Fitting a nanobody to a NUDIX domain protein

The starting design is a 120-residue nanobody that sets all three of its binding loops against a NUDIX domain-containing protein from Actinomycetes. All structures and binding outcomes described here come from computation, not experiment.

Target sequence: MATPEYVLRLREKIGHDLLLLPGVCAVIVRENAGEREVLLVRRADNGQWTPVTGIADPGEDADTAAVRETLEETGVRIEVDRVTWIETLEPQTYANGDRCQFFDTCLLAHPVGGEARVGDEESTEVRWFPVSALPPMKARFERKVAHALSGDPRVLIGADGR

Starting nanobody, numbered sequentially rather than by an antibody scheme: EVQLVESGGGLVKPGGSLRLSCAASGFSIDNYYLAWFRQAPGKEREFVSAIGVVGFTEYADSVKGRFTISRDNAKNSLYLQMNSLRAEDTAVYYCAARDADSDSLEYEYWGQGTLVTVSS

In silico complex, binder last:
Amino acid sequence: MATPEYVLRLREKIGHDLLLLPGVCAVIVRENAGEREVLLVRRADNGQWTPVTGIADPGEDADTAAVRETLEETGVRIEVDRVTWIETLEPQTYANGDRCQFFDTCLLAHPVGGEARVGDEESTEVRWFPVSALPPMKARFERKVAHALSGDPRVLIGADGR
Amino acid sequence: EVQLVESGGGLVKPGGSLRLSCAASGFSIDNYYLAWFRQAPGKEREFVSAIGVVGFTEYADSVKGRFTISRDNAKNSLYLQMNSLRAEDTAVYYCAARDADSDSLEYEYWGQGTLVTVSS
């Protein structure tokens, strides 16, 4: 995730102290040749596949942040259909010592334009995957992708998906 | 003590089938990525297949359509169904596990391996 300018300014004042930040996760689904596909990115920092993720800027709602992050990282324009999952993730400590915790909003979306491509340095690859061949991912991402594809209209809350 | 133990290897003719099993003990596989790797004589260990926590799967191109990975969390076990076996599938097959919440792609637990020989 690219670090927003406002977070950088906060770090100048608080150092590495824990920041609770507004995160977003976009599960982007299209139909192609009679099969659903999901847009995933391969992270440059750890080589893992994930949905598009990001940090909301000041004044952004979650759907606006998801649209902006998807366009920046992949070149794909999306429309958000709904919220699917909300949870506060476990705290993370980055290599530089920064501590973050995300209040994360996962959204289901569909493409409305653009061609999938690597859009910035945060990812090494951008690809549409058929639902039948989705790669293994971190457990939280697998659960969010599976829920978004399930047709279950509930918005899940917390790591346990209540 | 954490262990992964493979079984089901053996000698089989080309075109035949085998089913490998990997039994985990000392930990629950519920939140682990599980994978099969293989190593042929004189070659580097190579990826065969992996299965995630909710059952998303990945296969090496060389085995896609012929091999099927599965997991049974209730039995704490991983399986590999191998069909349409070829001579190039001859290798020692290893199961491996890594924490599904880790940022690392490195597998932390490995089995001792089971030999599969495909020979006419």

The site centres on a target loop, Leu134 to Lys138, and the helix that follows. In the binder's CDR1, Asn31 hydrogen-bonds to target Arg143, and Tyr33 lies along the loop. In CDR2, Val53 and Val54 meet the helix, Phe56 spans loop and helix, and Glu58 rests on target Pro136. CDR3 reaches target Ala139, Lys138 and, on a nearby strand, Gln48. Each round makes replacements in the running best, initially this nanobody.

For the Phe56→Met + Thr57→Tyr variant of round 1, predicted binding weakens. Met56 touches the same target residues as the ring did: Leu134, Met137, Glu142 and Val145. Tyr57 hydrogen-bonds to the backbone of target Ser132, whereas threonine only grazed the loop. Flexible methionine may fill the space less well, but either replacement could be responsible.

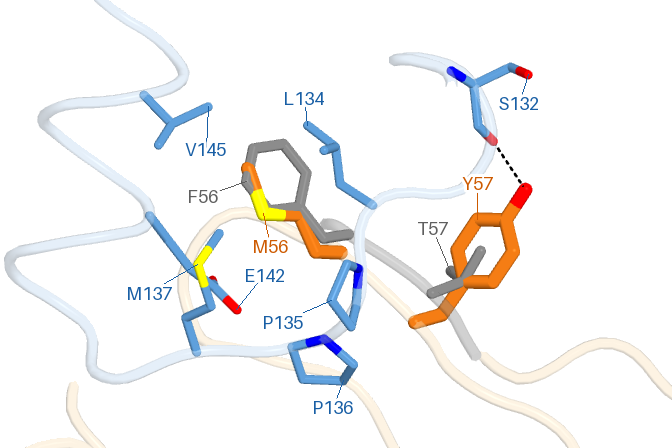
Phe56→Met + Thr57→Tyr near target Ser132, Leu134 and Met137, with old side chains gray, new ones orange and target residues blue. The close-ups each come from a single predicted structure, whose polar contacts are dashed; the discussion ignores those that don't recur across predictions.

If the binder undergoes Phe56→Arg + Arg98→Gly, as in round 2, the complex is expected to form about as readily. The pose shifts: Arg56 leaves the helix for target Leu134, Pro135 and Pro136, and Gly98 gives up a faint contact with target Gln48. Binder Asn31 and Val53 lose their holds on the helix, while Tyr33, Glu58 and Asp99 gain contacts with target Gln48, Trp49 and Lys138, respectively. These exchanges may cancel out.

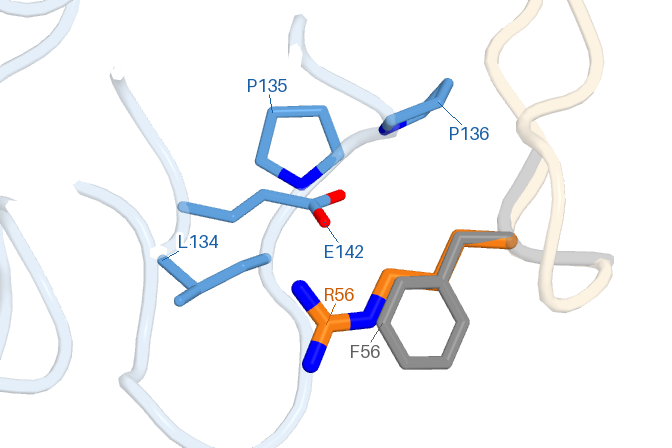
Phe56→Arg near target Leu134, Pro135 and Pro136, with the old binder laid onto the new pose.

Round 3 sets Asn31→Asp against the running best, and the prediction is a tie. The hydrogen bond to target Arg143 becomes a salt bridge. The charges are complementary, but the cost of stripping water from them may offset their attraction. The starting design remains the running best.

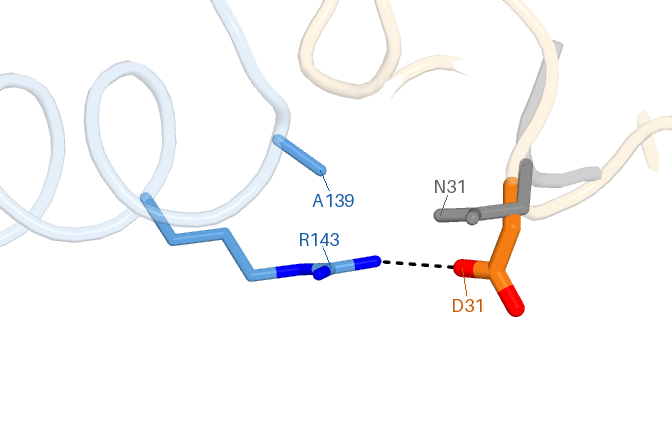
Asn31→Asp beside target Ala139 and Arg143.

With Tyr33→Ala + Thr57→Ser in round 4, predicted binding grows much stronger. Tyr33 lay against target Pro136, Met137 and Lys138 and hydrogen-bonded to the backbone of the latter two; alanine makes no lasting contact. However, Ser57 now forms a backbone-to-backbone hydrogen bond with target Leu134, and binder Val53 settles against target Glu142. Removing bulk may let CDR2 seat more closely, though neither replacement can be credited alone. Both are carried forward.

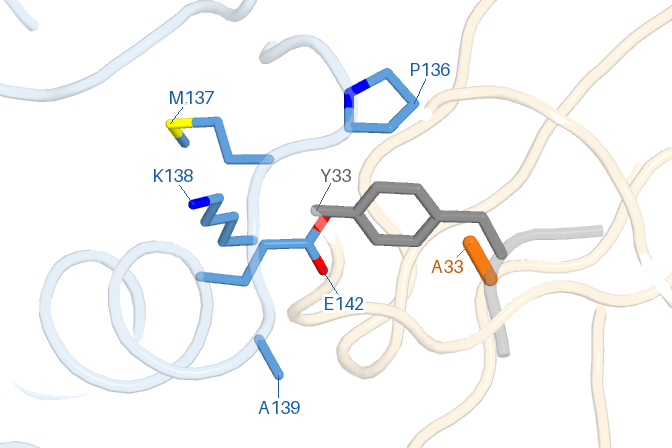
Tyr33→Ala beside target Pro136, Met137 and Lys138.

After Asn31→Leu + Asp103→Ser in round 5, the complex is predicted to form less readily. Leucine's side chain cannot keep the hydrogen bond to target Arg143. Ser103 retains a backbone bond to target Gln48 but reduces the salt bridge with target Lys138 to a hydrogen bond. Binder Val53 also loses its packing against target Glu142, so several losses could contribute.

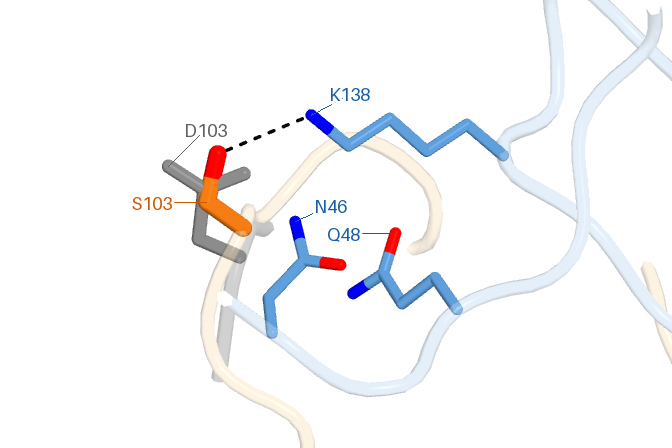
Asp103→Ser near target Asn46, Gln48 and Lys138.

Round 6 compares Asp101→Asn with the running best, and neither has a computed advantage. Aspartate hydrogen-bonded to the backbone of target Ala139, whereas asparagine only brushes that residue and its neighbours. The bond therefore seems to contribute little. Aspartate stays.

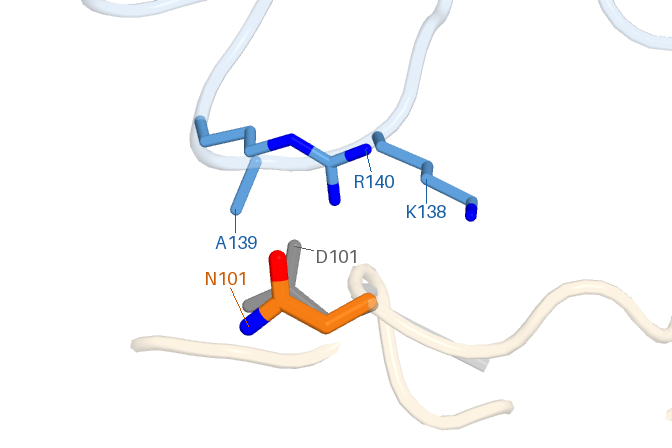
Asp101→Asn beside target Lys138, Ala139 and Arg140.

For the Ser57→Met variant of round 7, modelled binding strength falls. The backbone bond to target Leu134 survives, but binder Val53 no longer nestles against target Glu142. The longer side chain may disturb the seating of CDR2.

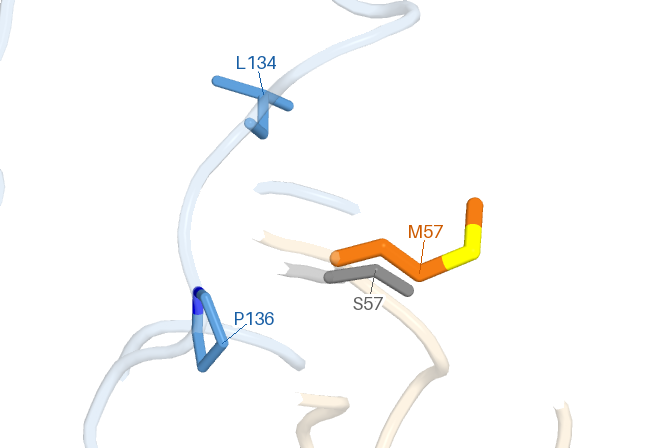
Ser57→Met near target Leu134 and Pro136.

If the binder takes Ala50→Phe + Ala100→Asp, as in round 8, the complex is expected to form far less readily. Ala50 sat at the edge of target Pro136, and Ala100 rested on target Ala139. The variant cannot be placed reliably, so its contacts are unknown. Crowding by the ring and a charge pressed against a nonpolar residue are both plausible causes.

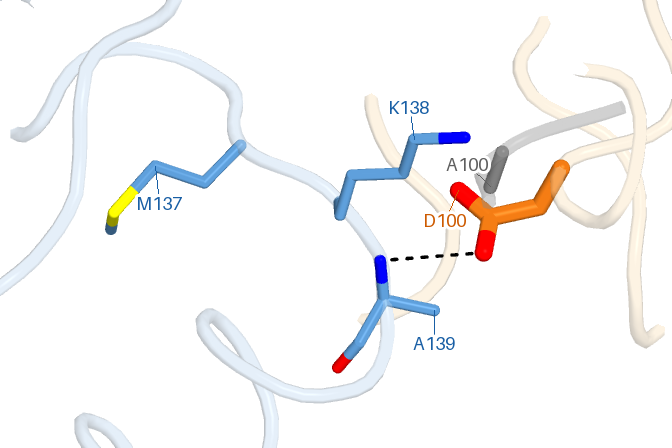
Ala100→Asp near target Met137, Lys138 and Ala139.

In round 9, Phe56→Val + Asp101→Tyr faces the running best, which holds a large predicted advantage. The replacements remove a ring that touched target Leu134, Pro135, Met137, Glu142 and Val145, and an aspartate bonded to target Ala139. No dependable pose emerges. Since position 101 tolerated asparagine, suspicion falls on the missing ring, although tyrosine's bulk could also matter.

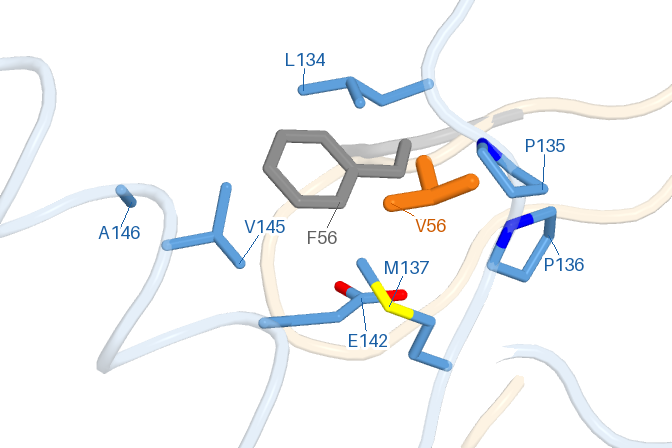
Phe56→Val near target Leu134, Met137 and Val145, with the variant laid onto the earlier design's pose.

For Val54→Lys + Ala100→Ile in round 10, computed binding strength drops sharply. Val54 lay against target Glu142 and Arg143, with a backbone bond to the glutamate, while Ala100 met target Ala139. Lysine may be repelled by the arginine, or isoleucine may be too large, but the variant's placement is too uncertain to tell.

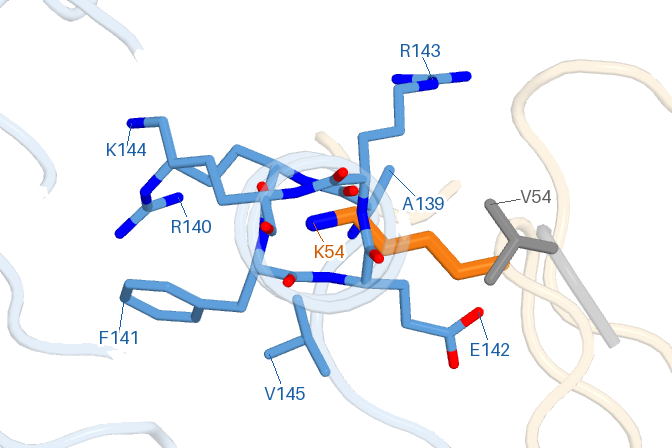
Val54→Lys near target Glu142 and Arg143, with the variant laid onto the earlier design's pose.

With Val54→Asn + Phe56→Leu in round 11, the complex is predicted to form much less readily. A polar amide replaces the valine that met the target helix, and a smaller side chain replaces the ring spanning helix and loop. Both could erode nonpolar packing, though there is no trustworthy pose to confirm it.

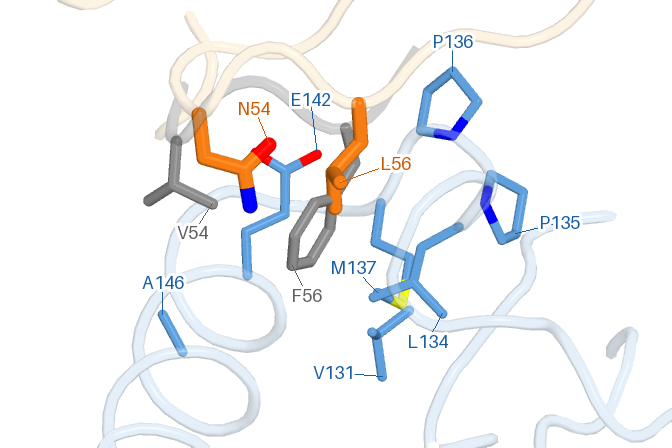
Val54→Asn + Phe56→Leu near target Leu134, Met137 and Glu142.

Round 12 tests Phe56→Val alone against the running best, and the prediction strongly favors the running best. Again the variant finds no well-defined position. This replacement is thus sufficient to produce a loss like that of round 9, probably because valine is too short to cover the patch formed by target Leu134, Met137 and Val145.

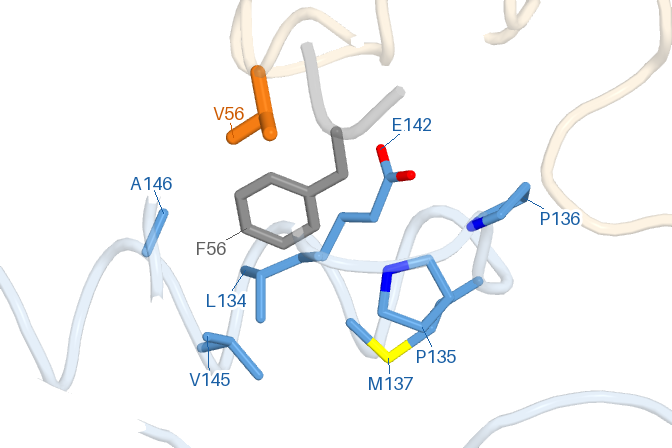
Phe56→Val beside target Leu134, Met137, Glu142 and Val145.

For the Ser57→Arg + Leu105→Tyr variant of round 13, predicted affinity declines. Tyr105 keeps leucine's contact with target Gln48 and adds target Asn46, and Arg57 keeps the backbone bond to target Leu134. Yet binder Val53 loses its packing against target Glu142, as it did with Met57. The parallel points to bulk at position 57 without clearing the tyrosine.

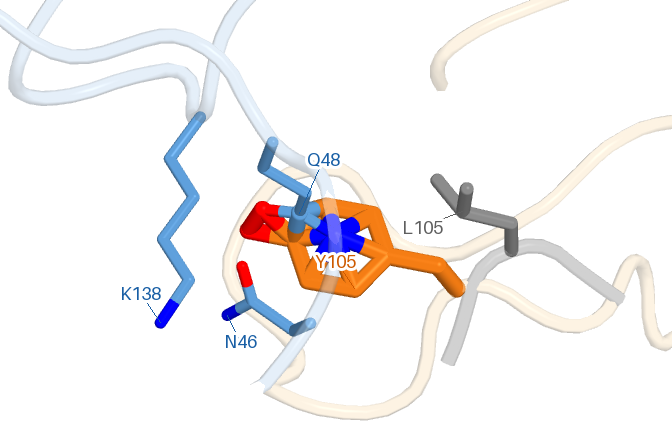
Leu105→Tyr near target Asn46, Gln48 and Lys138.

If the binder undergoes Phe56→Ile, as in round 14, the modelled complex forms far less readily. Isoleucine reaches target Leu134 and Glu142 but misses Pro135, Met137 and Val145. Binder Val54 gains contact with target Ala146 while losing its backbone bond to target Glu142. Hydrophobicity alone appears insufficient at position 56; reach and shape seem to matter too.

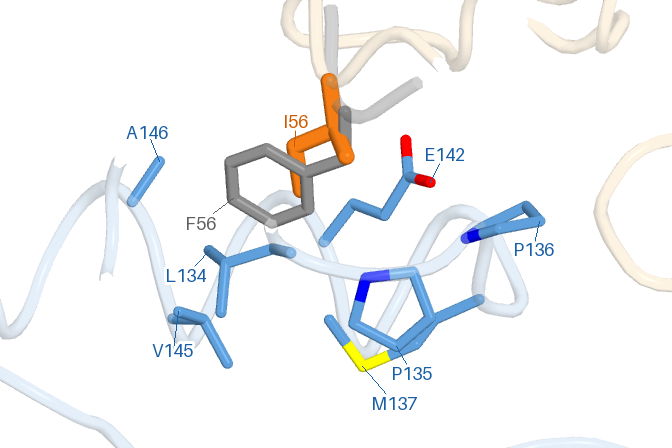
Phe56→Ile near target Leu134, Met137, Glu142 and Val145.

Round 15 weighs Gly52→Phe against the running best, and the variant is at a large computed disadvantage. Where glycine skimmed target Pro136 and Glu142, the ring presses on both and on Pro135. Binder Val54 and Phe56 also reach target Ala146. However, binder Val53, Phe56 and Glu58 lose their packing against target Glu142, Met137 and Pro136, respectively, suggesting that the ring acts as a wedge.

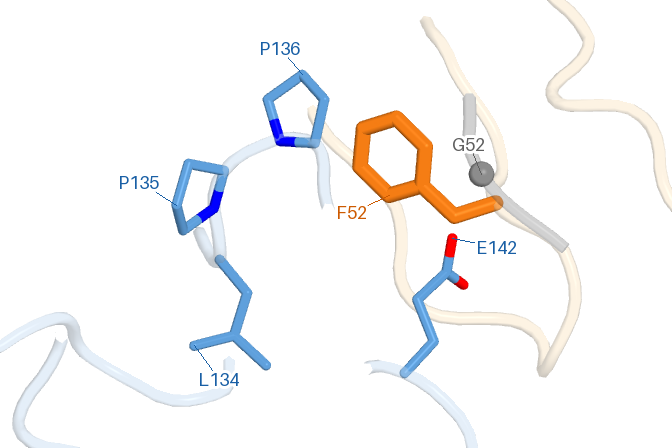
Gly52→Phe beside target Pro135, Pro136 and Glu142.

For the Ala33→Ile variant of round 16, predicted binding strengthens. Isoleucine rests on target Pro136, where alanine had no stable contact, and binder Phe56 extends its coverage to target Ala146. Binder Asp101 loses its bond to target Ala139, which already appeared dispensable. A medium-sized aliphatic side chain plausibly suits the nonpolar proline ring without crowding the interface. Ile33 joins Ser57 in the running best.

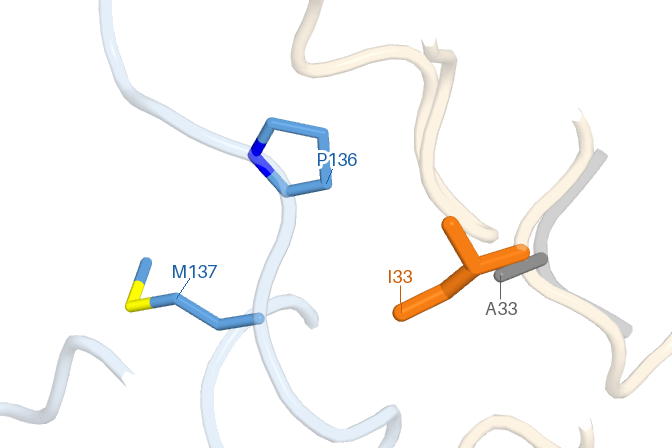
Ala33→Ile beside target Pro136 and Met137.

After Glu58→Ser in round 17, the complex is expected to form about as readily as before. Glutamate leaned on target Pro136, which serine scarcely reaches. Neither that contact nor the charge seems important, and the replacement is not adopted.

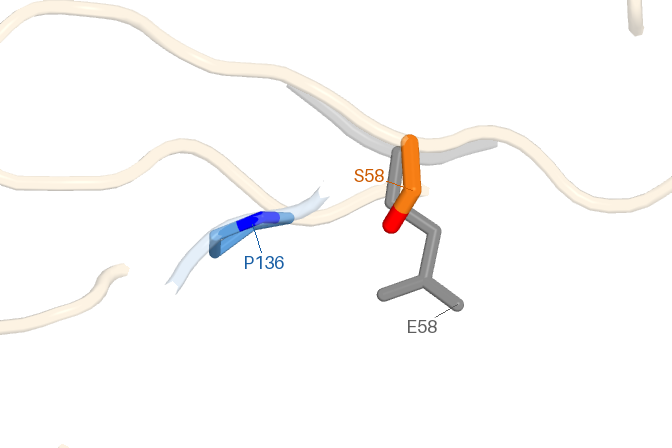
Glu58→Ser beside target Pro136.

Round 18 matches Ile51→Phe + Phe56→Met against the running best, and the predicted advantage lies with the running best. Position 51 stays in marginal contact with target Pro136. Met56 keeps the ring's contacts except target Ala146, while binder Asn31 loses its bond to target Arg143 and binder Val53 its packing against target Glu142. The result echoes round 1, although neither round isolates the methionine.

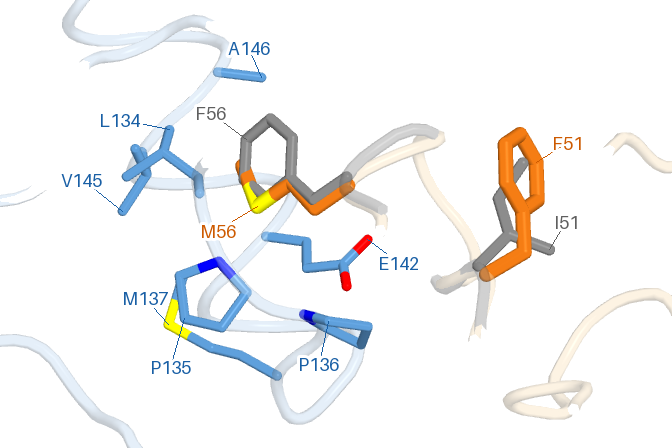
Ile51→Phe + Phe56→Met near target Pro136, Met137, Val145 and Ala146.

The best design overall carries Tyr33→Ile + Thr57→Ser relative to the start. It is predicted to bind far better, with a well-defined modelled interface.

Final sequence: EVQLVESGGGLVKPGGSLRLSCAASGFSIDNYILAWFRQAPGKEREFVSAIGVVGFSEYADSVKGRFTISRDNAKNSLYLQMNSLRAEDTAVYYCAARDADSDSLEYEYWGQGTLVTVSS

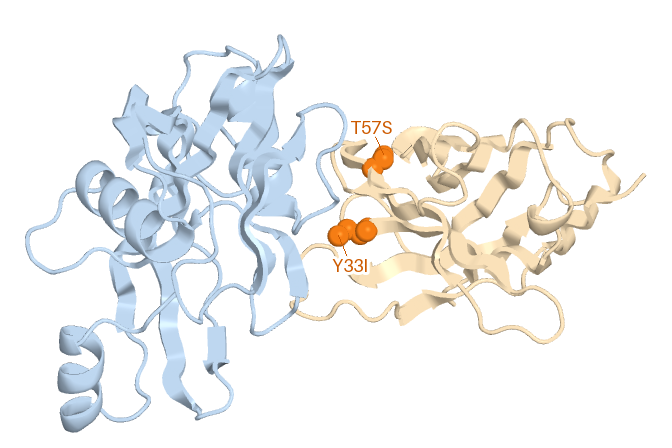
The whole final complex, with the target pale blue, the binder pale orange and the side chains of binder Ile33 and Ser57 as orange spheres.

The predictions favor a binder that seats CDR2 closely against the target's loop and helix. Its anchor is Phe56, covering target Leu134, Met137, Glu142, Val145 and Ala146. Valine or isoleucine there is very costly, and the only variant to tie without the ring carried arginine and a second replacement in a shifted pose. Around this anchor, the favored design keeps glycine at 52, valines at 53 and 54 with backbone bonds to target Glu142, and a small serine at 57, its backbone paired with target Leu134. At position 33, a medium-sized nonpolar side chain suits target Pro136.

At the margins, the predictions favor keeping the small binder Ala100 against target Ala139, and binder Asn31 and Asp103 as polar partners for target Arg143 and Lys138, although the evidence for each comes from paired replacements. Aspartate at 31, serine at 58 and asparagine at 101 are tolerated. The changes to avoid are bulk at 52 or 57 and a short, branched side chain at 56, since new contacts appear to be worth little when they unsettle the fit of CDR2.